# Nanobody substitutions at the surface of a MazG domain

The target was the putative catalytic core domain of a MazG NTP pyrophosphohydrolase from Burkholderiaceae. The site was a mostly helical surface toward its C-terminus, together with a short loop.

Target sequence: MMTLSQYFLVKIAEEAAEVAQIALKAAHFGLSEVQPGRDESNAQRIYAEMNDLLAMVYELGNVANGEFDFIEDDSAQVNKMEKVASYLGYSQSLGLVATPSTDASGADKRNGNV

Starting nanobody sequence: QVQLQESGGGLVQAGGSLRLSCAASGSDFDRLLHGWYRQAPGKEREFVAAIDGGDITYYADSVKGRFTISRDNAKNTVYLQMNSLKPEDTAVYYCAVWIIESIFQRYWGQGTQVTVSS

In silico complex, binder last:
């Protein structure tokens, strides 16, 4: 018999997998792409799946009797952003990811561009 | 090349307030993570506060409710309003900005001393 905490842990895993799937689709087809048969863009689907994930995280907190109390940690988030930014810079230096000077579709600060 | 100029540090009694400013030049300010770190003697530099290009703010737990970060995009300036200061807030405060030009780069200011006396 599954406990309530185990039930919501399974839900967190399911929602995390949905976030991963939509993020990969958006990387492949674009954030603004609307899949045939849908009304929402991949960006909007990511927003929805992220909210679904967070809802299950909070429900776990409601049933875990003090064993689980998720509160967003701004320092941890900034730490991750800094780490990922340095990996991005390294990938760009290898020529694997676009830079503002090589990204004709999205760069706002290009010398000689409109 | 981004350059940062901090100002507003000084000596203040516990419970007092200070406002730090950091002016950035030479970069597109609208898309930067721009923030403040501090370093007390004998300690590692620690995150204090940051604001991103969408005006989302981030705070270390030790300063939440007492410090407020804001910015003026027209002046490319970020402000740290520091209220209810404690002796534990004594440190050199460093402005930092994160940009992506050709590659990822982070720029630091020279630091401004904040001293809170009891």
């Amino acid at each position: 018999m599954m406990t309530l905490s185990q039930y919501f842990l399974v839900k967190i895993a399911e929602e995390a997998a949905e976030v991963a799937q939509i993020a990969l689709k958006a990387a492949h087809f674009g954030l603004s792409e609307v899949q045939p048969g849908r009304d929402e863009s991949n960006a909007q689907r990511i927003y929805a799946e992220m909210n679904d994930l967070l809802a299950m995280v909070y429900e776990l907190g409601n049933v875990a009797n003090g064993e689980f109390d998720f509160i967003e940690d701004d320092s941890a988030q900034v730490n991750k952003m800094e780490k990922v930014a340095s990996y991005l810079g390294y990938s760009q230096s290898l020529g694997l990811v676009a830079t503002p000077s090589t990204d004709a579709s999205g760069a706002d600060k290009r010398n000689g561009n409109v | 090349q981004v350059q940062l100029q901090e100002s507003g540090g000084g000596l203040v009694q516990a419970g007092g307030s200070l406002r730090l400013s950091c002016a950035a030049s030479g970069s597109d300010f609208d898309r930067l993570l721009h923030g403040w770190y501090r370093q007390a003697p004998g300690k590692e530099r620690e995150f204090v506060a940051a604001i991103d290009g969408g005006d989302i703010t981030y705070y270390a737990d030790s300063v939440k409710g007492r410090f407020t970060i804001s910015r003026d995009n027209a002046k490319n300036t970020v402000y740290l309003q520091m209220n209810s200061l404690k002796p534990e807030d004594t440190a050199v405060y460093y402005c930092a900005v994160w940009i992506i030009e050709s590659i990822f780069q982070r720029y630091w200011g020279q630091g401004t001393q904040v001293t809170v006396s009891s």

All structures and outcomes were predicted by computation, and none was measured in an assay. Numbering is sequential along each chain and follows no antibody scheme. Each trial altered the template, meaning the best design so far, and substitutions were carried forward only when they improved on it.

## CDR1 and CDR2

Trial 1 made Asp28Ile in CDR1, where the aspartate only grazed target Asp108. Compared with the template, the computed outcome was flat for binding. Ile28 found no steady partner, the pose shifted, and binder Phe104 lost its backbone hydrogen bond to target Gln92. Position 28 was probably too peripheral to matter much.

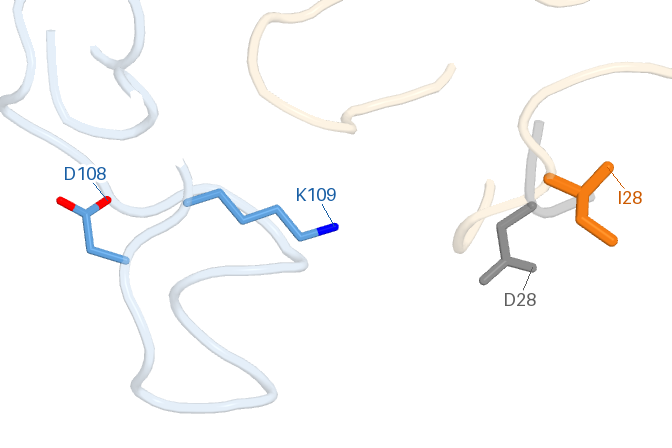
Asp28Ile near target Asp108 and Lys109, with the old side chain in gray, the new one in orange and target residues in blue. The close-ups each come from a single predicted structure, whose polar contacts are dashed; the discussion ignores those that don't recur across predictions.

Trial 2 made Tyr58Glu in CDR2, replacing a ring that lay against target Asp74, Val78 and Met81. The predicted change in binding was a large decrease. No reliable pose emerged. Glutamate would cover the valine and methionine poorly and bring negative charge close to Asp74.

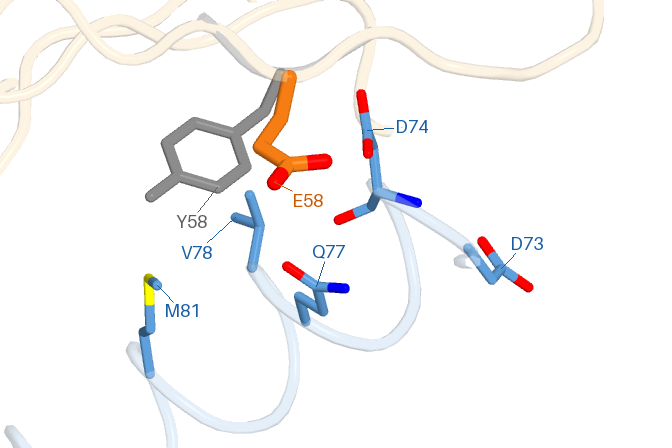
Tyr58Glu, overlaid on the earlier pose, with target Asp74, Val78 and Met81.

## The CDR3 tip

Trial 3 made Ile103Leu at a CDR3 residue resting on target Gln92. The predicted verdict was neutral. Leu103 moved to target Ser93 and binder Leu33 settled against target Met81, while the Phe104 hydrogen bond and the contact of binder Ile100 with target Pro100 disappeared. These changes may have offset one another.

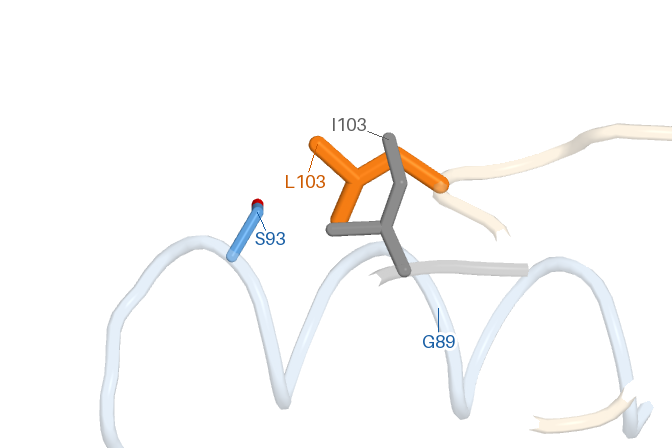
Ile103Leu with target Gly89 and Ser93, the old binder overlaid on the new pose.

Trial 4 made Glu101Ser, where the glutamate brushed target Pro100 and Ser101. With this substitution, the binder was expected to track the template closely. The serine still skimmed Pro100 and binder Leu33 gained contact with Met81, but binder Phe104 lost its hold on target Ala85 and Gln92. The glutamate had apparently contributed little.

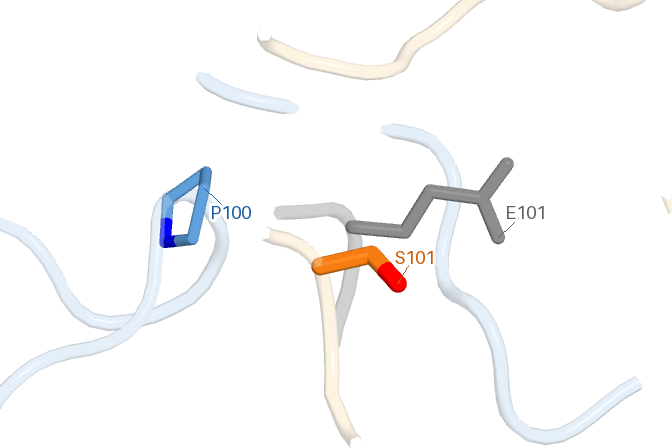
Glu101Ser beside target Pro100.

## Residues facing the middle of the helix

Trial 5 made Leu33His in CDR1, where the leucine lightly touched target Val78. Against the template, the computed outcome was strongly negative for binding. The complex could not be placed with confidence. A rigid, polar ring may fit this nonpolar patch poorly, however slight the original contact looked.

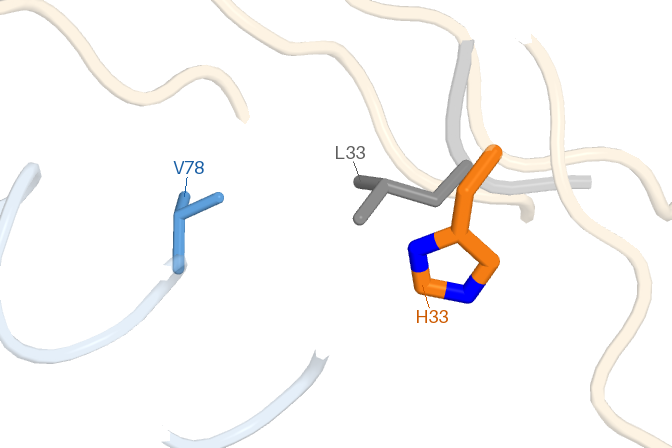
Leu33His, overlaid on the earlier pose, with target Val78.

Trial 6 made Trp98Arg in CDR3, removing an indole that covered target Glu82 and Ala85. Predicted binding showed essentially no change. Arg98 kept the Ala85 contact, although binder Phe104 lost its own, and binder Asp61 no longer sat close to the like-charged target Asp73. Arginine's length and flat end may partly substitute for the indole.

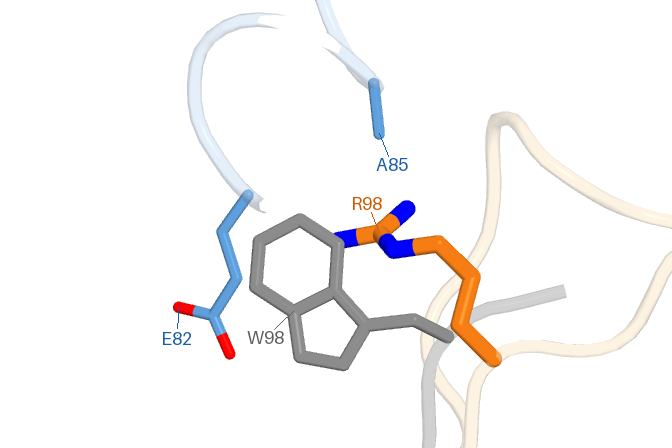
Trp98Arg with target Glu82 and Ala85.

## CDR3 along the helix

Trial 7 combined Ser102Glu, Ile103Tyr and Phe104Tyr. Ser102 had grazed target Gln92, Thr99 and Pro100, Ile103 had rested on Gln92, and Phe104 had covered Ala85 while its backbone bonded to Gln92. The verdict was a predicted gain, and this variant became the template.

Tyr103 lay over target Gly89 and Gln92, Tyr104 reached target Leu88 and kept the backbone bond, and Glu102 only brushed Thr99. Binder Leu33 also packed against Met81. Glycine leaves an open patch on a helix that a ring could plausibly fill, but no single substitution could be credited.

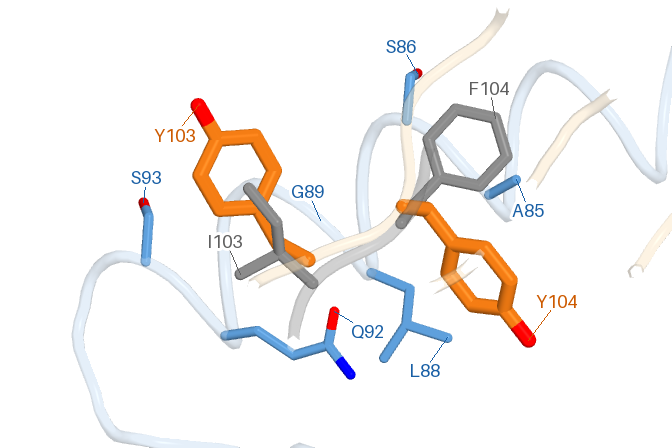
Ile103Tyr and Phe104Tyr with target Ala85, Leu88, Gly89 and Gln92.

## CDR2 near Val78 and Met81

Trial 8 made Tyr58Val, again at the ring spanning target Asp74, Val78 and Met81. With valine there, the binder was expected to fall far short of the template. No dependable pose was found. Valine is nonpolar but probably too short to span these helical turns.

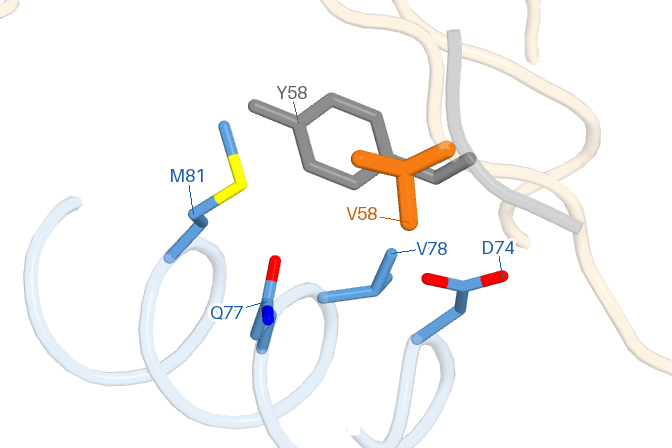
Tyr58Val with target Asp74, Val78 and Met81.

Trial 9 made Tyr58Leu, placing a longer aliphatic group at the same patch. The computed outcome relative to the template was strongly negative for binding. The pose was again uncertain, suggesting that hydrophobicity could not replace a broad, flat ring.

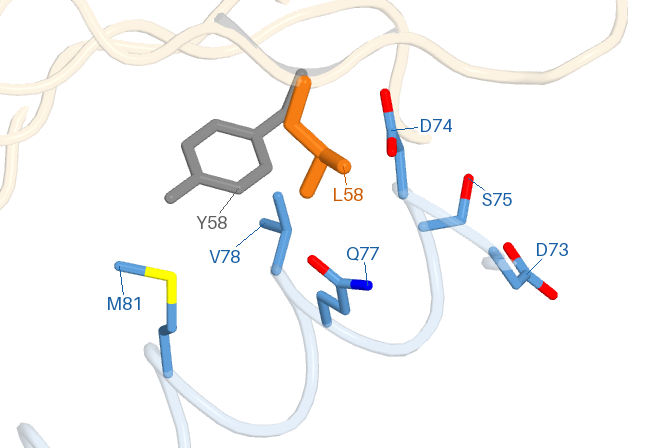
Tyr58Leu, overlaid on the earlier pose, with target Asp74, Val78 and Met81.

Trial 10 made Asp52Lys in CDR2, where the aspartate just reached target Met81. The predicted change in binding was a decrease. No clear pose resulted, and so faint a contact did not explain the loss. Lysine might have crowded the methionine or disturbed the loop.

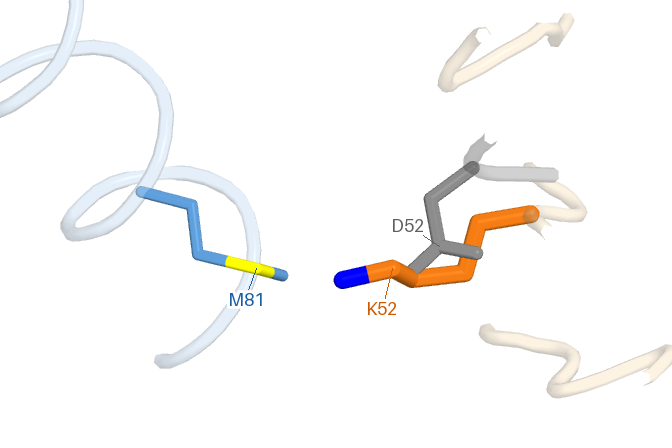
Asp52Lys beside target Met81.

## Around Met81 and Glu82

Trial 11 made Arg106Leu in CDR3, where the template's arginine formed a salt bridge with target Glu82. The predicted verdict was a loss. The variant had no trustworthy pose, most likely because leucine could not pair with the carboxylate.

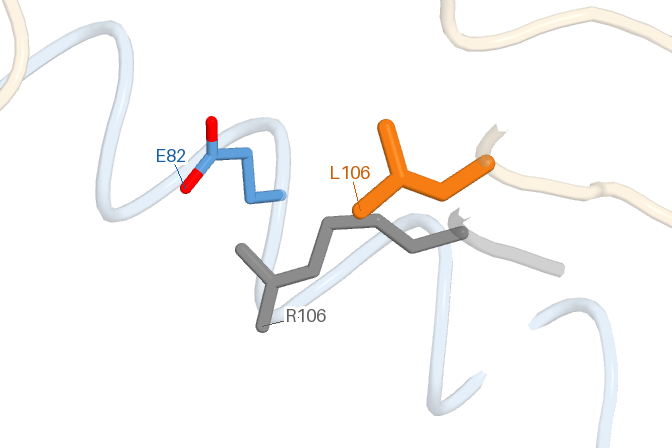
Arg106Leu with target Glu82.

Trial 12 made Trp98Gln. In this template, the tryptophan hydrogen-bonded to target Glu82 and covered Glu82, Ala85 and Ser86. With glutamine included, the binder was expected to underperform the template. Only packing against Glu82 remained. Glutamine probably lacked the reach of tryptophan or arginine, although arginine had been tested on an earlier template.

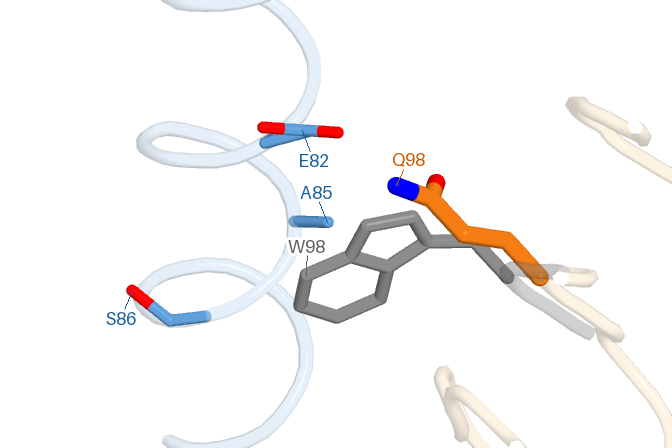
Trp98Gln with target Glu82, Ala85 and Ser86.

Trial 13 made Leu33Val, shortening the CDR1 side chain that now rested on target Met81. Set against the template, the computed result was sharply negative for binding. No pose was well supported. Together with the histidine result, this suggested that the position needed both leucine's reach and its nonpolar shape.

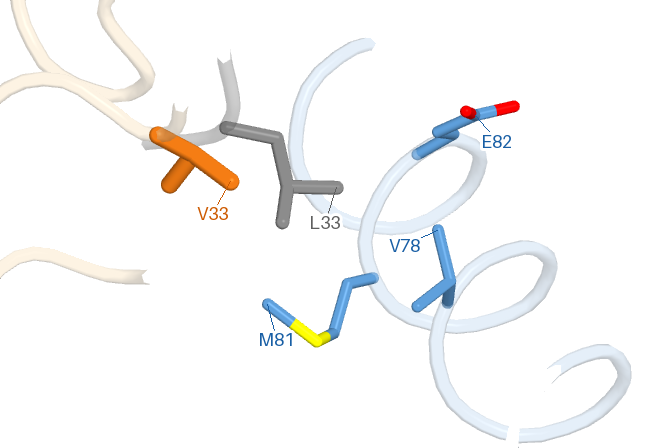
Leu33Val with target Val78, Met81 and Glu82.

## CDR2, CDR1 and combined substitutions

Trial 14 made Tyr58Ala, reducing the side chain over target Asp74, Val78 and Met81 to a methyl group. Predicted binding showed a large decrease. The binder had no reliable placement, consistent with the ring being an anchor.

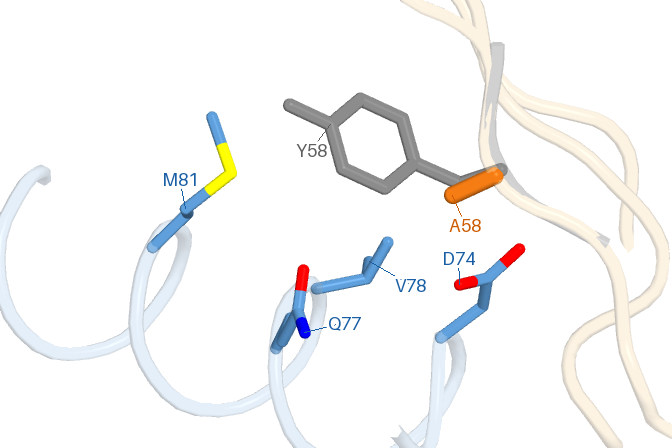
Tyr58Ala, overlaid on the earlier pose, with target Asp74, Val78 and Met81.

Trial 15 combined Asp30Leu, Leu32Asp and Leu33Val in CDR1. Asp30 had grazed target Asn113, Leu32 had brushed Met81 and Ala85, and Leu33 had packed against Met81. The verdict was a large predicted loss. The pose was unresolved. Leu33Val alone had been similarly damaging, so the effects of the other two could not be judged.

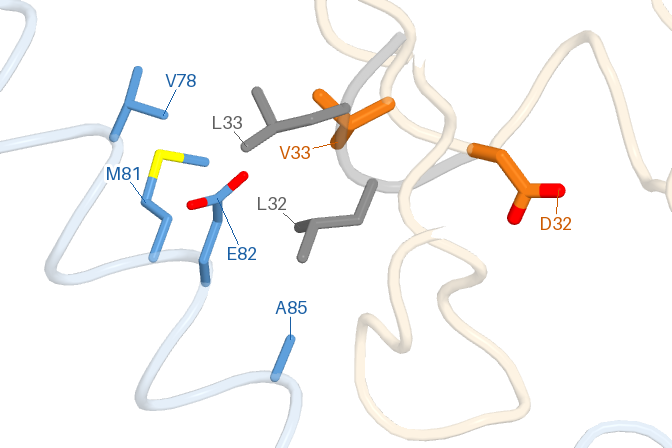
Leu32Asp and Leu33Val, overlaid on the earlier pose, with target Val78, Met81, Glu82 and Ala85.

Trial 16 combined Tyr58Phe, Tyr59Asp and Glu102Gln. Tyr58 had covered its usual patch, the Tyr59 backbone had bonded to target Asp74, and Glu102 had skimmed target Thr99. Carrying all three, the binder was expected to trail the template.

Phe58 kept the ring's contacts, and Gln102 lightly touched target Gln92, Thr99 and Pro100. Asp59 kept the backbone bond but placed its charge beside Asp74. The pose shifted, and binder Trp98 lost contact with target Ser86. Charge repulsion was a plausible cause, though it was not isolated.

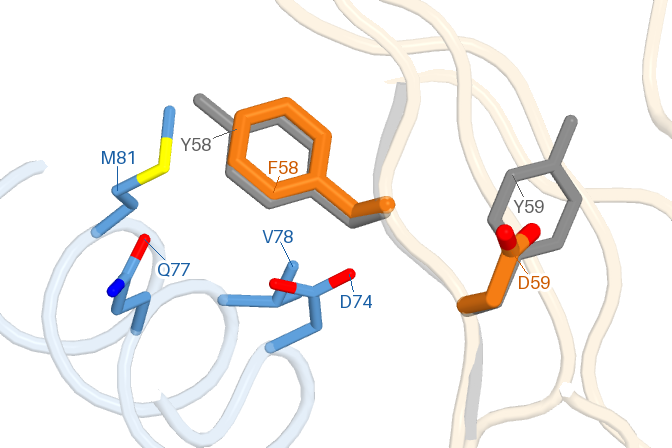
Tyr58Phe and Tyr59Asp with target Asp74, Gln77, Val78 and Met81.

## The CDR2 edge

Trial 17 made Ile56Lys at a residue with no steady target contact. Compared with the template, the computed outcome was positive for binding, and the substitution was carried forward. Lys56 only grazed target Gln77, too little to explain the gain. A positive charge may suit this acidic region, and lysine tolerates solvent better than isoleucine.

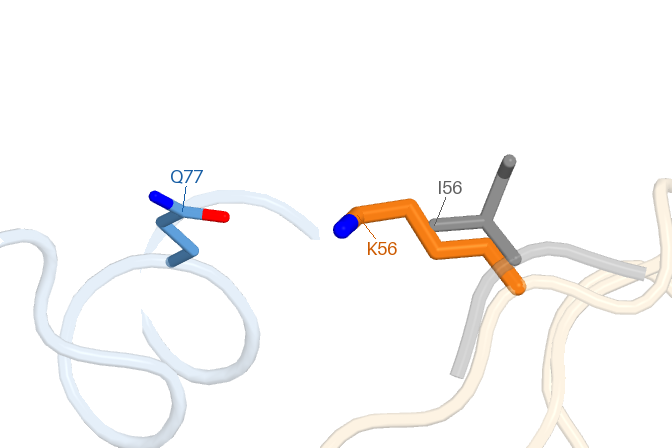
Ile56Lys beside target Gln77.

## CDR3 near Thr99 and Pro100

Trial 18 made Ile100Gln, where the isoleucine lay against target Pro100. The predicted change in binding was an increase, and this variant became the template. Gln100 kept the proline contact, while binder Glu102 gained packing against target Thr99 and hydrogen bonds to Thr99 and Ser101. The benefit seemed indirect, with the unbranched glutamine perhaps letting CDR3 settle closer.

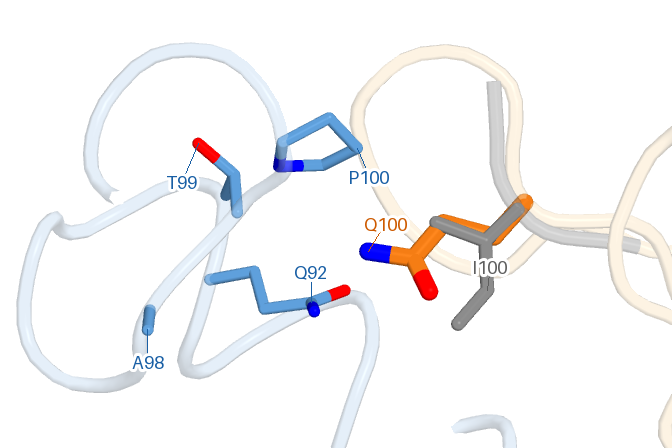
Ile100Gln with target Gln92, Ala98, Thr99 and Pro100.

Trial 19 combined Tyr58Phe, Trp98Ile and Glu102Arg. Tyr58 had covered target Asp74, Val78 and Met81, Trp98 had covered Glu82, Ala85 and Ser86, and Glu102 had bonded to Thr99 and Ser101. The predicted verdict was a large loss.

Phe58 retained its contacts, but Ile98 no longer reached Ser86. Arg102 lost both hydrogen bonds and only brushed target Gln92, Thr99 and Arg110. The CDR3 changes were the likelier causes, although the three effects could not be separated.

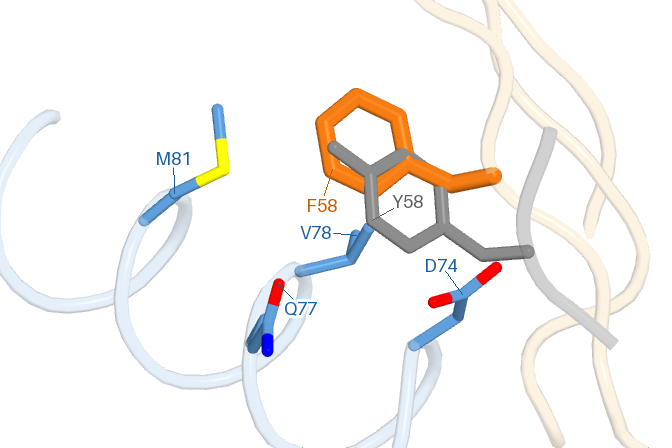
Tyr58Phe with target Asp74, Gln77, Val78 and Met81.

## The interface as a whole

The best design came from trial 18 and carried Ile56Lys, Ile100Gln, Ser102Glu, Ile103Tyr and Phe104Tyr. It was predicted to bind far better than the starting nanobody, with moderate confidence in the modelled interface.

Final sequence: QVQLQESGGGLVQAGGSLRLSCAASGSDFDRLLHGWYRQAPGKEREFVAAIDGGDKTYYADSVKGRFTISRDNAKNTVYLQMNSLKPEDTAVYYCAVWIQEEYYQRYWGQGTQVTVSS

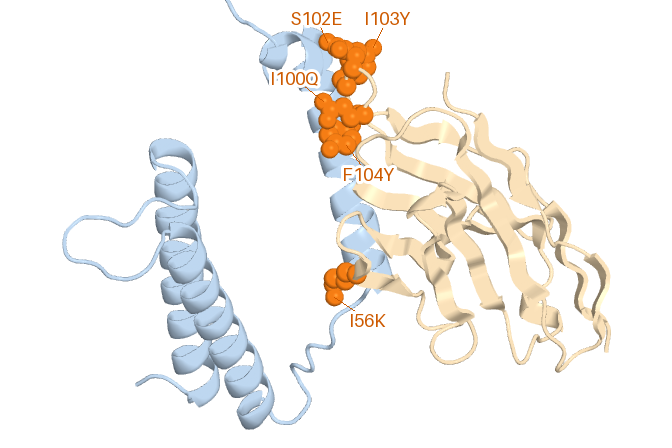
The final complex, with the target in pale blue, the binder in pale orange and side chains that differ from the start as orange spheres.

The predictions favored close nonpolar coverage of target Val78 and Met81, by tyrosine at binder position 58 and leucine at 33. Phenylalanine preserved the contacts at 58 but appeared only in combinations that fared worse. Around target Glu82, they favored arginine at 106 for a salt bridge and a large side chain at 98 reaching Ala85. Binder Tyr37, Phe47 and Lys64 contacted target Glu82, Ser75 and Val78, and Asp74 respectively, but were never varied.

Farther along, the favored arrangement placed tyrosines at 103 and 104 over target Leu88, Gly89, Gln92 and Ser93. Glutamine at 100 packed against target Pro100, with glutamate at 102 accepting hydrogen bonds from Thr99 and Ser101. Lysine was favored at the exposed position 56, while the substitutions at 28 and 101 made little difference.

The predictions argued against nonaromatic residues at 58, histidine or valine at 33, glutamine at 98, lysine at 52 and loss of the positive charge at 106. More tentatively, they also disfavored acidic side chains beside target Asp74.